The target is a glutaredoxin domain-containing protein from Burkholderiales.

Target sequence: MKWPPLSLLAVVALTALASWAWRGHVAAQDGELLKQRARPGDIRMISSETCPYCLAARRWMTQEGVPFSECFIERDAQCLSDYQALGAVGTPTLVVRGQRVIGFDRARLLEILK

Starting nanobody (VHH), numbered sequentially along the chain: QLQLVESGGGLVQAGGSMRLSCAASGTIGKLLVGWHRQAPGKQRELVAKIFSFFIGYDDSVKGRFTISRDNTKNTVYLQMNSLKVEDTAVYYCAARDLLRPHYDYWGQGTQVTVSS

The predicted pose of the binder on its target:
């Protein structure tokens, strides 16, 4: 008997659901670890008002309870000065315990905050 | 209160080399540290900076000056090679805590004089 189309669709659907559940589990684990490792004052995000990656990072850290501070290069002369001093390579730029992180990278943050 | 003390300045002939040191009274590995200079009648200008692995230079000194850091000694160095008369200035070490941006620390400076 040939391979039924419904059994193939079921395998694809279950695989997709497992992948989505696994990705959600990993993100929750990263959030719990970052919440445990990060203290107030450890993470500063240099942002721009028109930066979608900055919005995504802010939403995720807020949702997960990760403490961070944020400044906007359009609103704050010191923020712009610090951004320029760090090479002005794009937003977000994070300062994490004395290290520059370009963009929002959970794995990199976890590595710095061990 | 972090204190910064520069040393290593003096008189040197053009084409020569000199190494400046900036000794800190506390931990500097998490700070943005820079060397600035001010020549007579001119505004103070940034020469070189270091933050973690990020290093930047003013175009006028690229290829001649090298900034480095020794975290175990809480010291930042400026190696100055191929010195020119226009490099004559008072050199200042400055540090900024980028996690606390209202905190800047300055040394009192060391004189560098390049003779022709």
């Amino acid at each position: 008997m040939k391979w039924p189309p419904l059994s193939l669709l079921a395998v694809v659907a279950l695989t997709a659901l497992a992948s989505w559940a696994w990705r959600g589990h990993v993100a929750a684990q990263d959030g719990e670890l970052l919440k445990q490792r990060a203290r107030p004052g450890d993470i500063r995000m240099i942002s721009s008002e028109t930066c979608p990656y900055c919005l995504a990072a802010r939403r995720w850290m807020t949702q997960e309870g990760v403490p961070f501070s944020e400044c906007f290069i359009e609103r704050d002369a010191q923020c712009l000065s610090d951004y320029q001093a760090l090479g002005a390579v794009g937003t977000p730029t994070l300062v994490v315990r004395g290290q520059r992180v370009i963009g929002f990278d959970r794995a990199r943050l976890l590595e710095i905050l061990k | 209160q972090l204190q910064l003390v520069e040393s290593g300045g003096g008189l040197v002939q053009a084409g020569g080399s000199m190494r400046l040191s900036c000794a800190a009274s506390g931990t500097i590995g998490k700070l943005l540290v820079g060397w600035h200079r001010q020549a007579p009648g001119k505004q103070r200008e940034l020469v070189a900076k270091i933050f973690s692995f990020f290093i930047g230079y003013d175009d006028s000194v690229k290829g001649r000056f090298t900034i480095s850091r020794d975290n175990t000694k809480n010291t930042v160095y400026l190696q100055m090679n191929s010195l020119k008369v226009e490099d004559t200035a008072v050199y200042y070490c400055a540090a900024r805590d980028l996690l606390r941006p209202h905190y800047d620390y300055w040394g009192q400076g060391t004189q560098v004089t390049v003779s022709s």

All structures here are predicted, and every statement about binding is computed from their interfaces rather than measured.

## Mutant 1: F54Y

F54Y adds a hydroxyl to a ring in the binder's CDR2 that rests against target L86, G87 and R100. Predicted affinity is lower than for the starting design, which remains the current lead. The mutant cannot be placed reliably on the target, so its contacts are unknown, but the site may have little room for a polar group at the ring's tip.

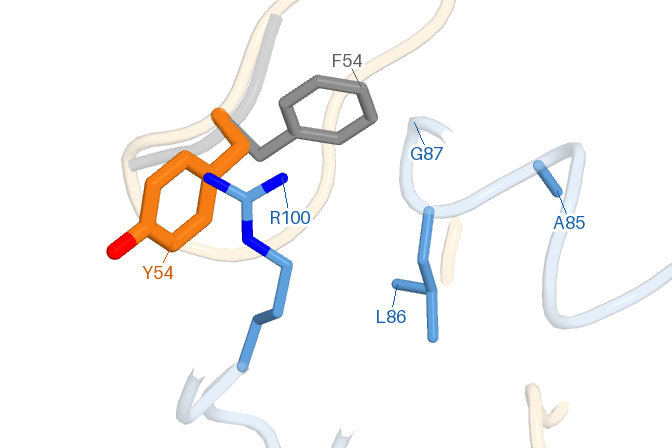
F54Y overlaid on the starting pose, with the old side chain gray, the new one orange and target A85, L86, G87 and R100 blue. In every panel, a dashed line is a polar contact in that particular model; the text follows the consensus of the predictions, so the two can differ.

## Mutant 2: R96T

In CDR3, R96T replaces an arginine that forms a salt bridge with target D82. The mutation is predicted to be deleterious and is not kept. No dependable complex emerges, though a short, uncharged threonine presumably cannot replace the ion pair.

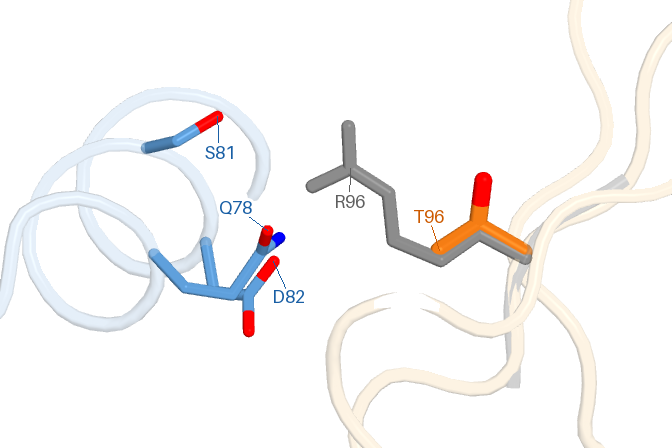
R96T overlaid on the starting pose, near target Q78, S81 and D82.

## Mutant 3: S52G

S52G removes a CDR2 side chain that lies against target Q99. This mutant is predicted to bind much more tightly and becomes the current lead. G52 forms a backbone-to-backbone hydrogen bond with target G98. Binder F53 now touches target Q99 and makes a backbone hydrogen bond to it, while binder L99 gains contact with target R97. Glycine's small size and conformational freedom probably let the loop settle against this stretch of the target.

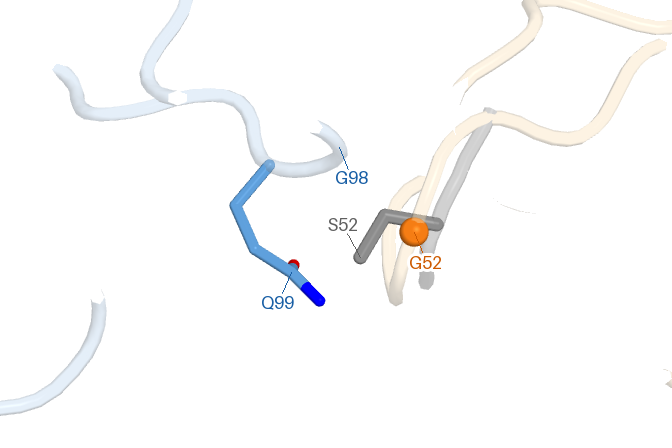
S52G beside target G98 and Q99.

## Mutant 4: F51K+F54N

F51K+F54N exchanges two CDR2 rings for polar side chains. Binder F51 contacts target L86, V95, G98, Q99 and R100, and binder F54 shares L86 and R100. The result is a far poorer predicted binder than the current lead, with no credible binding geometry. Loss of nonpolar cover over target L86 is a likely cause, although the two mutations cannot be judged separately.

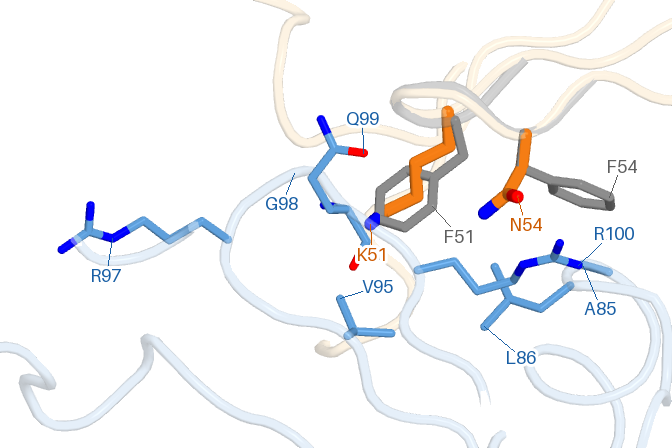
F51K+F54N superimposed on the earlier pose, with target residues including L86, V95 and R100.

## Mutant 5: F54Y

F54Y is now made in the presence of S52G, where the binder's phenylalanine touches target L86 and R100. Predicted affinity is much lower, and the current lead stands. The binding mode is again unresolved. Since tyrosine is disfavored in both backgrounds, aromatic character alone seems insufficient, perhaps because the hydroxyl crowds the site or sheds water without finding a partner.

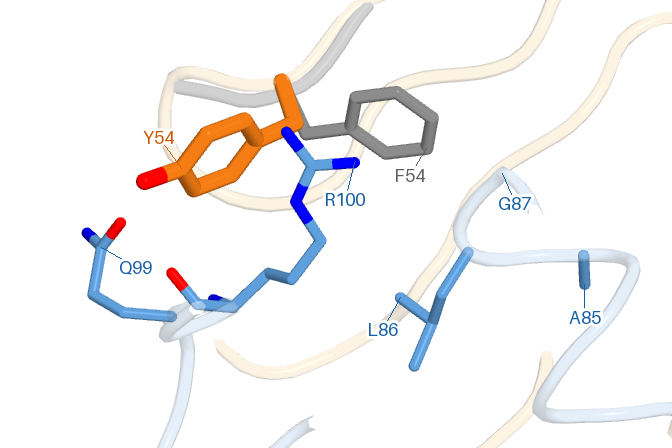
F54Y superimposed on the S52G pose, among target A85, L86, G87, Q99 and R100.

## Mutant 6: F53D

F53D puts an acid in place of a CDR2 phenylalanine that touches target Q99 and makes a backbone hydrogen bond to it. The mutation is predicted to be beneficial, making S52G+F53D the current lead. D53 keeps the hydrogen bond and adds a salt bridge with R108, on a target helix. That charge pairing appears to outweigh the loss of the ring's packing and of a contact between binder L32 and target A85.

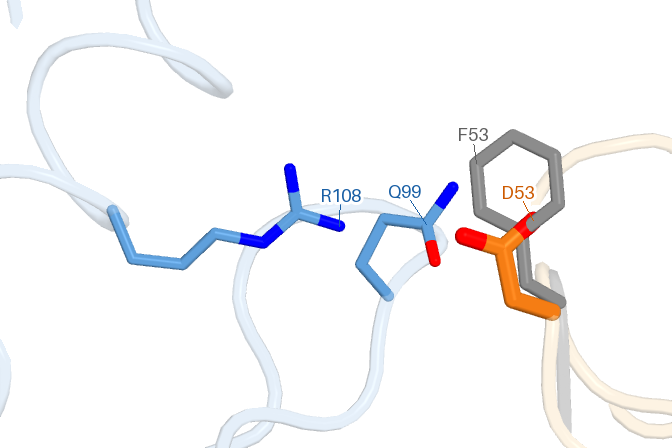
F53D with target Q99 and R108.

## Mutant 7: F51D

F51D introduces an aspartate where the binder's ring spans target L86, V95, G98, Q99 and R100. The mutant is predicted to bind far more weakly and is set aside. Its position on the target is uncertain. A small carboxylate would be expected to cover little of this patch and to be costly to bury against leucine and valine.

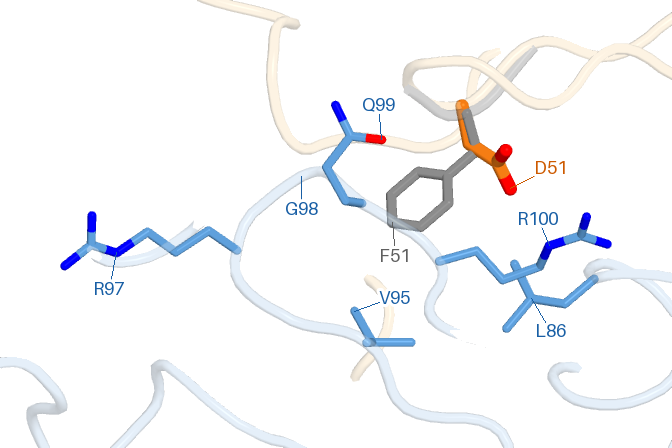
F51D laid onto the earlier pose, facing target L86, V95 and R97 through R100.

## Mutant 8: K30T

In CDR1, K30T shortens a lysine that lies along the target loop residues R97 and G98. The change is predicted to be neutral, so the current lead retains lysine. T30 touches the same two residues, and binder P101 picks up a contact with target Q78. Neither the length nor the charge of lysine seems necessary here.

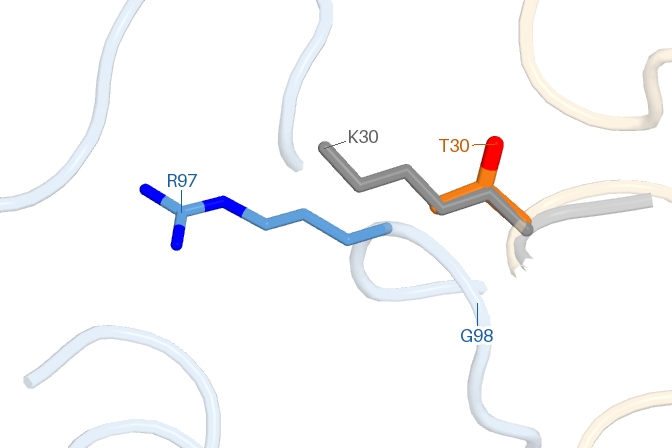
K30T next to target R97 and G98.

## Mutant 9: R96L

R96L replaces the CDR3 arginine, which in the current lead hydrogen-bonds to target S81 as well as pairing with D82. It is predicted to be strongly deleterious and is not carried forward. No trustworthy pose is obtained. Leucine offers neither charge nor a side-chain hydrogen bond donor, and together with R96T this suggests that the target helix calls for a long, basic partner.

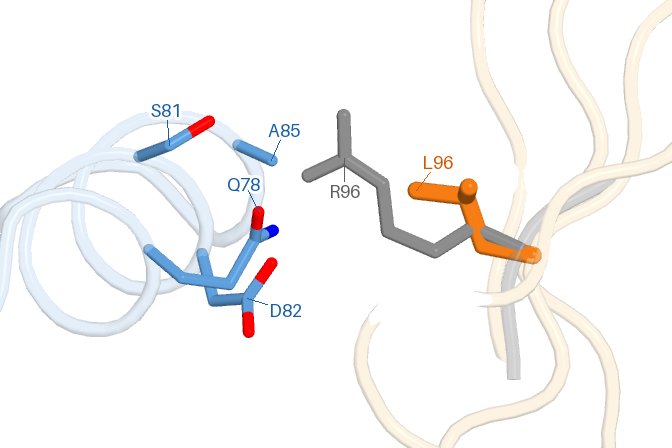
R96L laid onto the earlier pose, alongside target Q78, S81, D82 and A85.

## Mutant 10: F51L+L99I

F51L+L99I alters two binder loops, at F51, which contacts target L86, V95, G98, Q99 and R100, and at L99, which contacts target V95 and R97. The double mutant is a poorer predicted binder, leaving the current lead in place. L51 reaches only target G98, and I99 shifts to target G41. Both positions thus lose target V95, which may explain the decline, but the share due to each mutation is unknown.

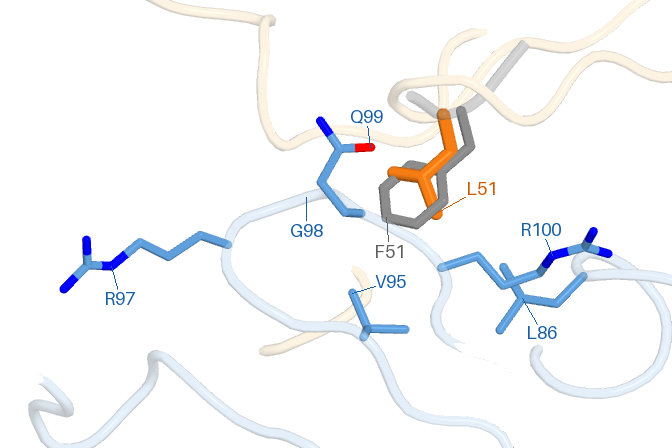
The F51L mutation with target L86, V95 and R97 through R100.

## Mutant 11: F54G

F54G deletes the binder side chain that leans on target L86 and R100. Predicted affinity is far lower, and phenylalanine stays. The complex is too uncertain for contacts to be read. Unlike S52G, this glycine substitution removes a large packing surface, and it may also leave CDR2 too flexible.

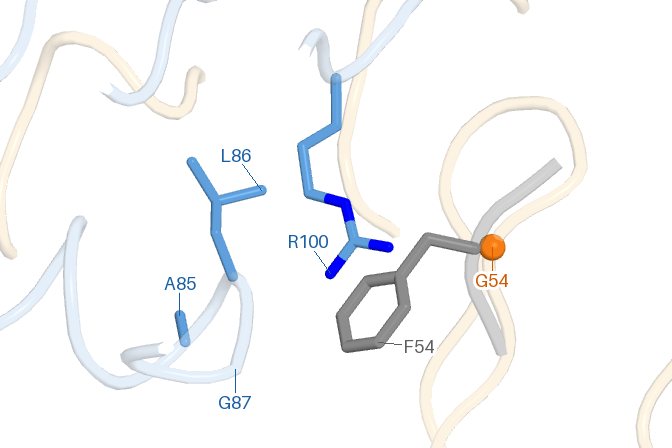
F54G overlaid on the earlier pose, near target A85, L86, G87 and R100.

## Mutant 12: L98I

L98I swaps a CDR3 leucine for its isomer. The leucine sits against target D82, L86 and V95 and makes a backbone hydrogen bond to R44, on a target strand. The mutant is predicted to bind much more weakly and is dropped. Without a reliable pose the cause is conjectural, but branching at the beta carbon could spoil the side chain's fit or disturb the adjacent hydrogen bond.

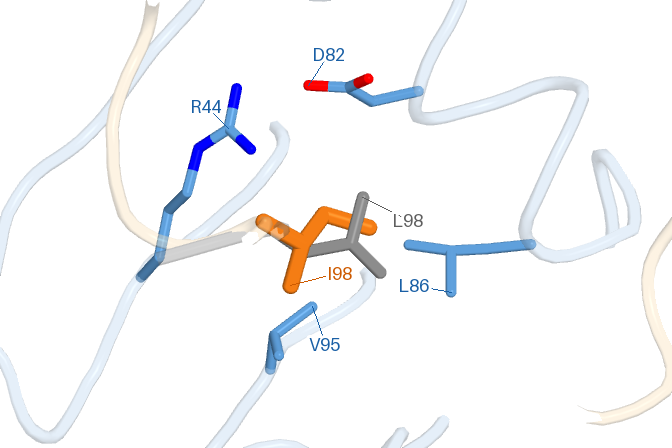
L98I among target R44, D82, L86 and V95.

## Mutant 13: F54Q

F54Q substitutes a flexible amide for the binder ring that meets target L86 and R100. This is a much poorer predicted binder than the current lead, and no convincing arrangement with the target is found. Glutamine has some of phenylalanine's reach but lacks its broad nonpolar face, which is probably what suits the target's leucine and the aliphatic part of its arginine.

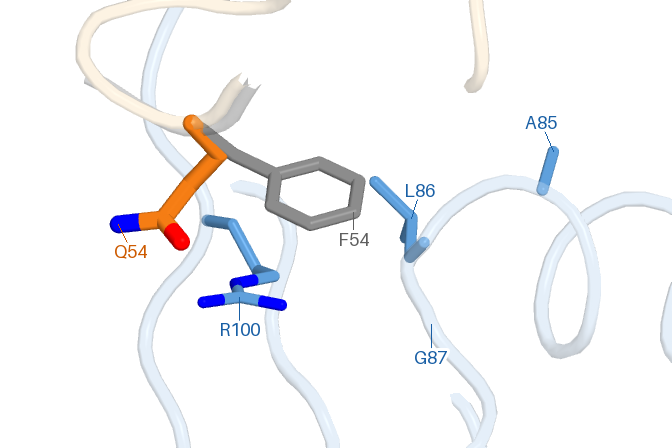
F54Q superimposed on the earlier pose, with target A85, L86, G87 and R100.

## Mutant 14: K30N

K30N places a short amide at the CDR1 position that touches target R97 and G98. Predicted affinity is essentially unchanged, and the mutation is not adopted. N30 keeps only the contact with target G98, so the contact this position makes with R97 appears to contribute little.

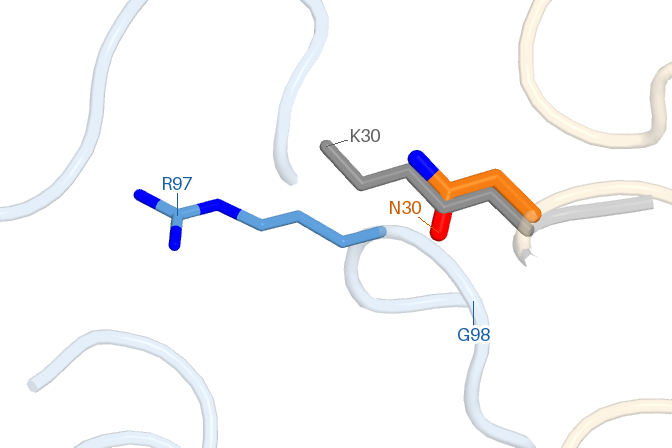
K30N beside target R97 and G98.

## Mutant 15: F51I

F51I puts a branched aliphatic residue where the binder's phenylalanine covers target L86, V95, G98, Q99 and R100. The mutation is predicted to be highly deleterious, and the current lead is retained. I51 still touches target L86 and G98 but loses the other three. Hydrophobicity alone seems inadequate: like leucine at this position, isoleucine spans less of the patch than the flat ring does.

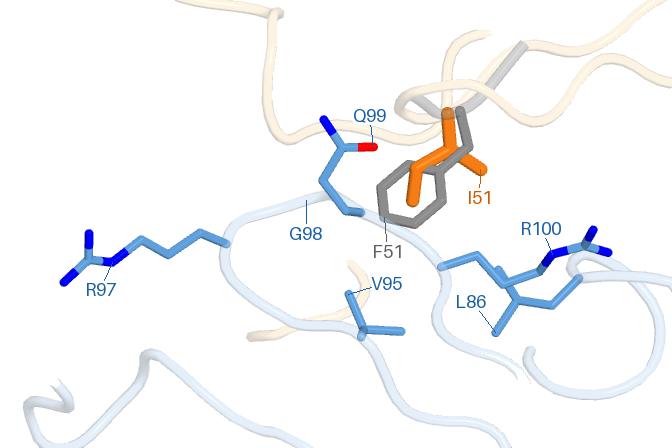
F51I facing target L86, V95 and R97 through R100.

## Mutant 16: L98P

L98P changes the CDR3 residue that contacts target D82, L86 and V95 and forms a backbone hydrogen bond to R44. Predicted affinity is much lower, so leucine is kept. The mutant has no well-defined placement. Proline lacks an amide hydrogen, restricts the backbone and has less reach, so it could compromise both roles of L98, as isoleucine may have done.

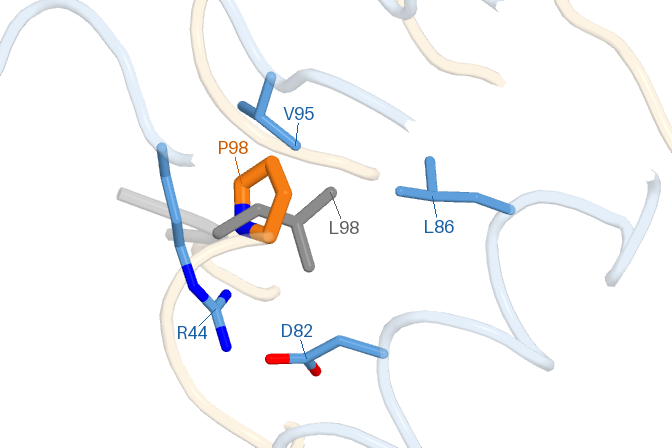
L98P laid onto the earlier pose, with target R44, D82, L86 and V95.

## Mutant 17: D53R

D53R reverses the charge of the binder residue that pairs with target R108 and makes a backbone hydrogen bond to Q99. The mutant is predicted to bind more weakly, and aspartate remains. R53 brings its positive charge close to target R108. Repulsion probably replaces attraction, supporting an electrostatic reading of F53D.

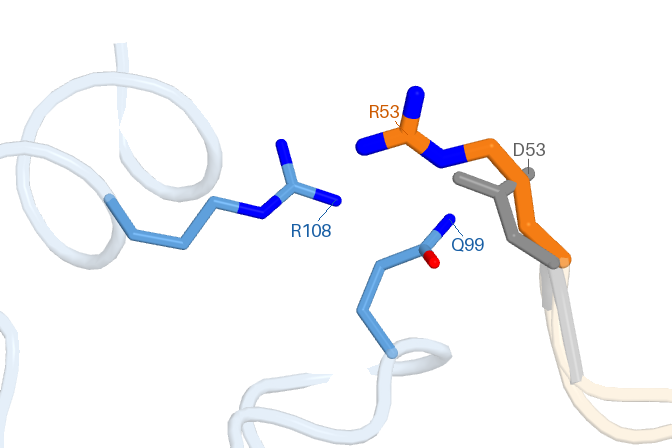
D53R near target Q99 and R108.

## Mutant 18: P101G+Y103P

P101G+Y103P removes one proline from CDR3 and introduces another. In the current lead, neither original residue holds a steady contact with the target. The pair is predicted to be beneficial and is carried forward. G101 only grazes target R44, Q78 and D82, and P103 scarcely reaches Q78. Elsewhere, binder H102 gains a backbone hydrogen bond to target Q78, binder R96 adds a hydrogen bond to the backbone of target S81, and binder L32 regains target A85. The effect is probably indirect, with a reshaped loop sitting better against the target helix, and cannot be assigned to either mutation alone.

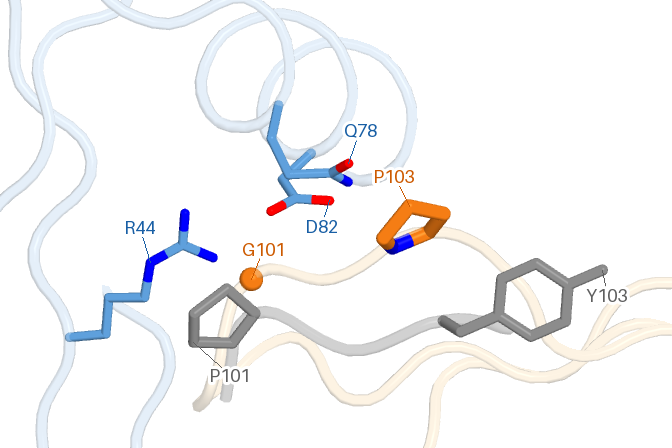
P101G+Y103P with target R44, Q78 and D82.

## What the predictions favor

The best design of the series carries S52G+F53D+P101G+Y103P. It is a far better predicted binder than the starting nanobody, and its interface is modelled with confidence.

Final sequence: QLQLVESGGGLVQAGGSMRLSCAASGTIGKLLVGWHRQAPGKQRELVAKIFGDFIGYDDSVKGRFTISRDNTKNTVYLQMNSLKVEDTAVYYCAARDLLRGHPDYWGQGTQVTVSS

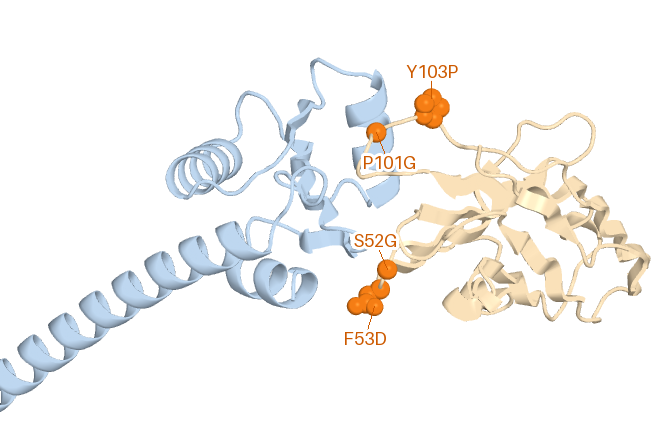
The whole final complex, with the target pale blue, the binder pale orange and the side chains that differ from the start as orange spheres.

The predictions favor a binder that covers target L86, V95 and R100 with nonpolar side chains of particular shapes: phenylalanine at binder positions 51 and 54, and leucine at 98. Leucine at binder position 99 adds to this cover, although it is never varied alone. Around this core, they favor complementary charges, with binder R96 opposite target D82 and binder D53 opposite target R108.

Backbone fit also appears to matter. Glycine at binder position 52 is favored, probably because it lets CDR2 hydrogen-bond to target G98 and Q99, and binder G101 with P103 accompanies additional hydrogen bonds to target Q78 and S81. Binder K49 hydrogen-bonds to the backbone of target A85, but its importance is untested, while binder position 30 accepts lysine, threonine or asparagine about equally.

The binder changes to avoid, on these predictions, are aliphatic or charged residues at 51, glycine or polar residues at 54, a positive charge at 53, loss of the arginine at 96 and proline at 98. Even F54Y and L98I lower predicted affinity, so close chemical similarity is a poor guide to what the core of this interface will accept.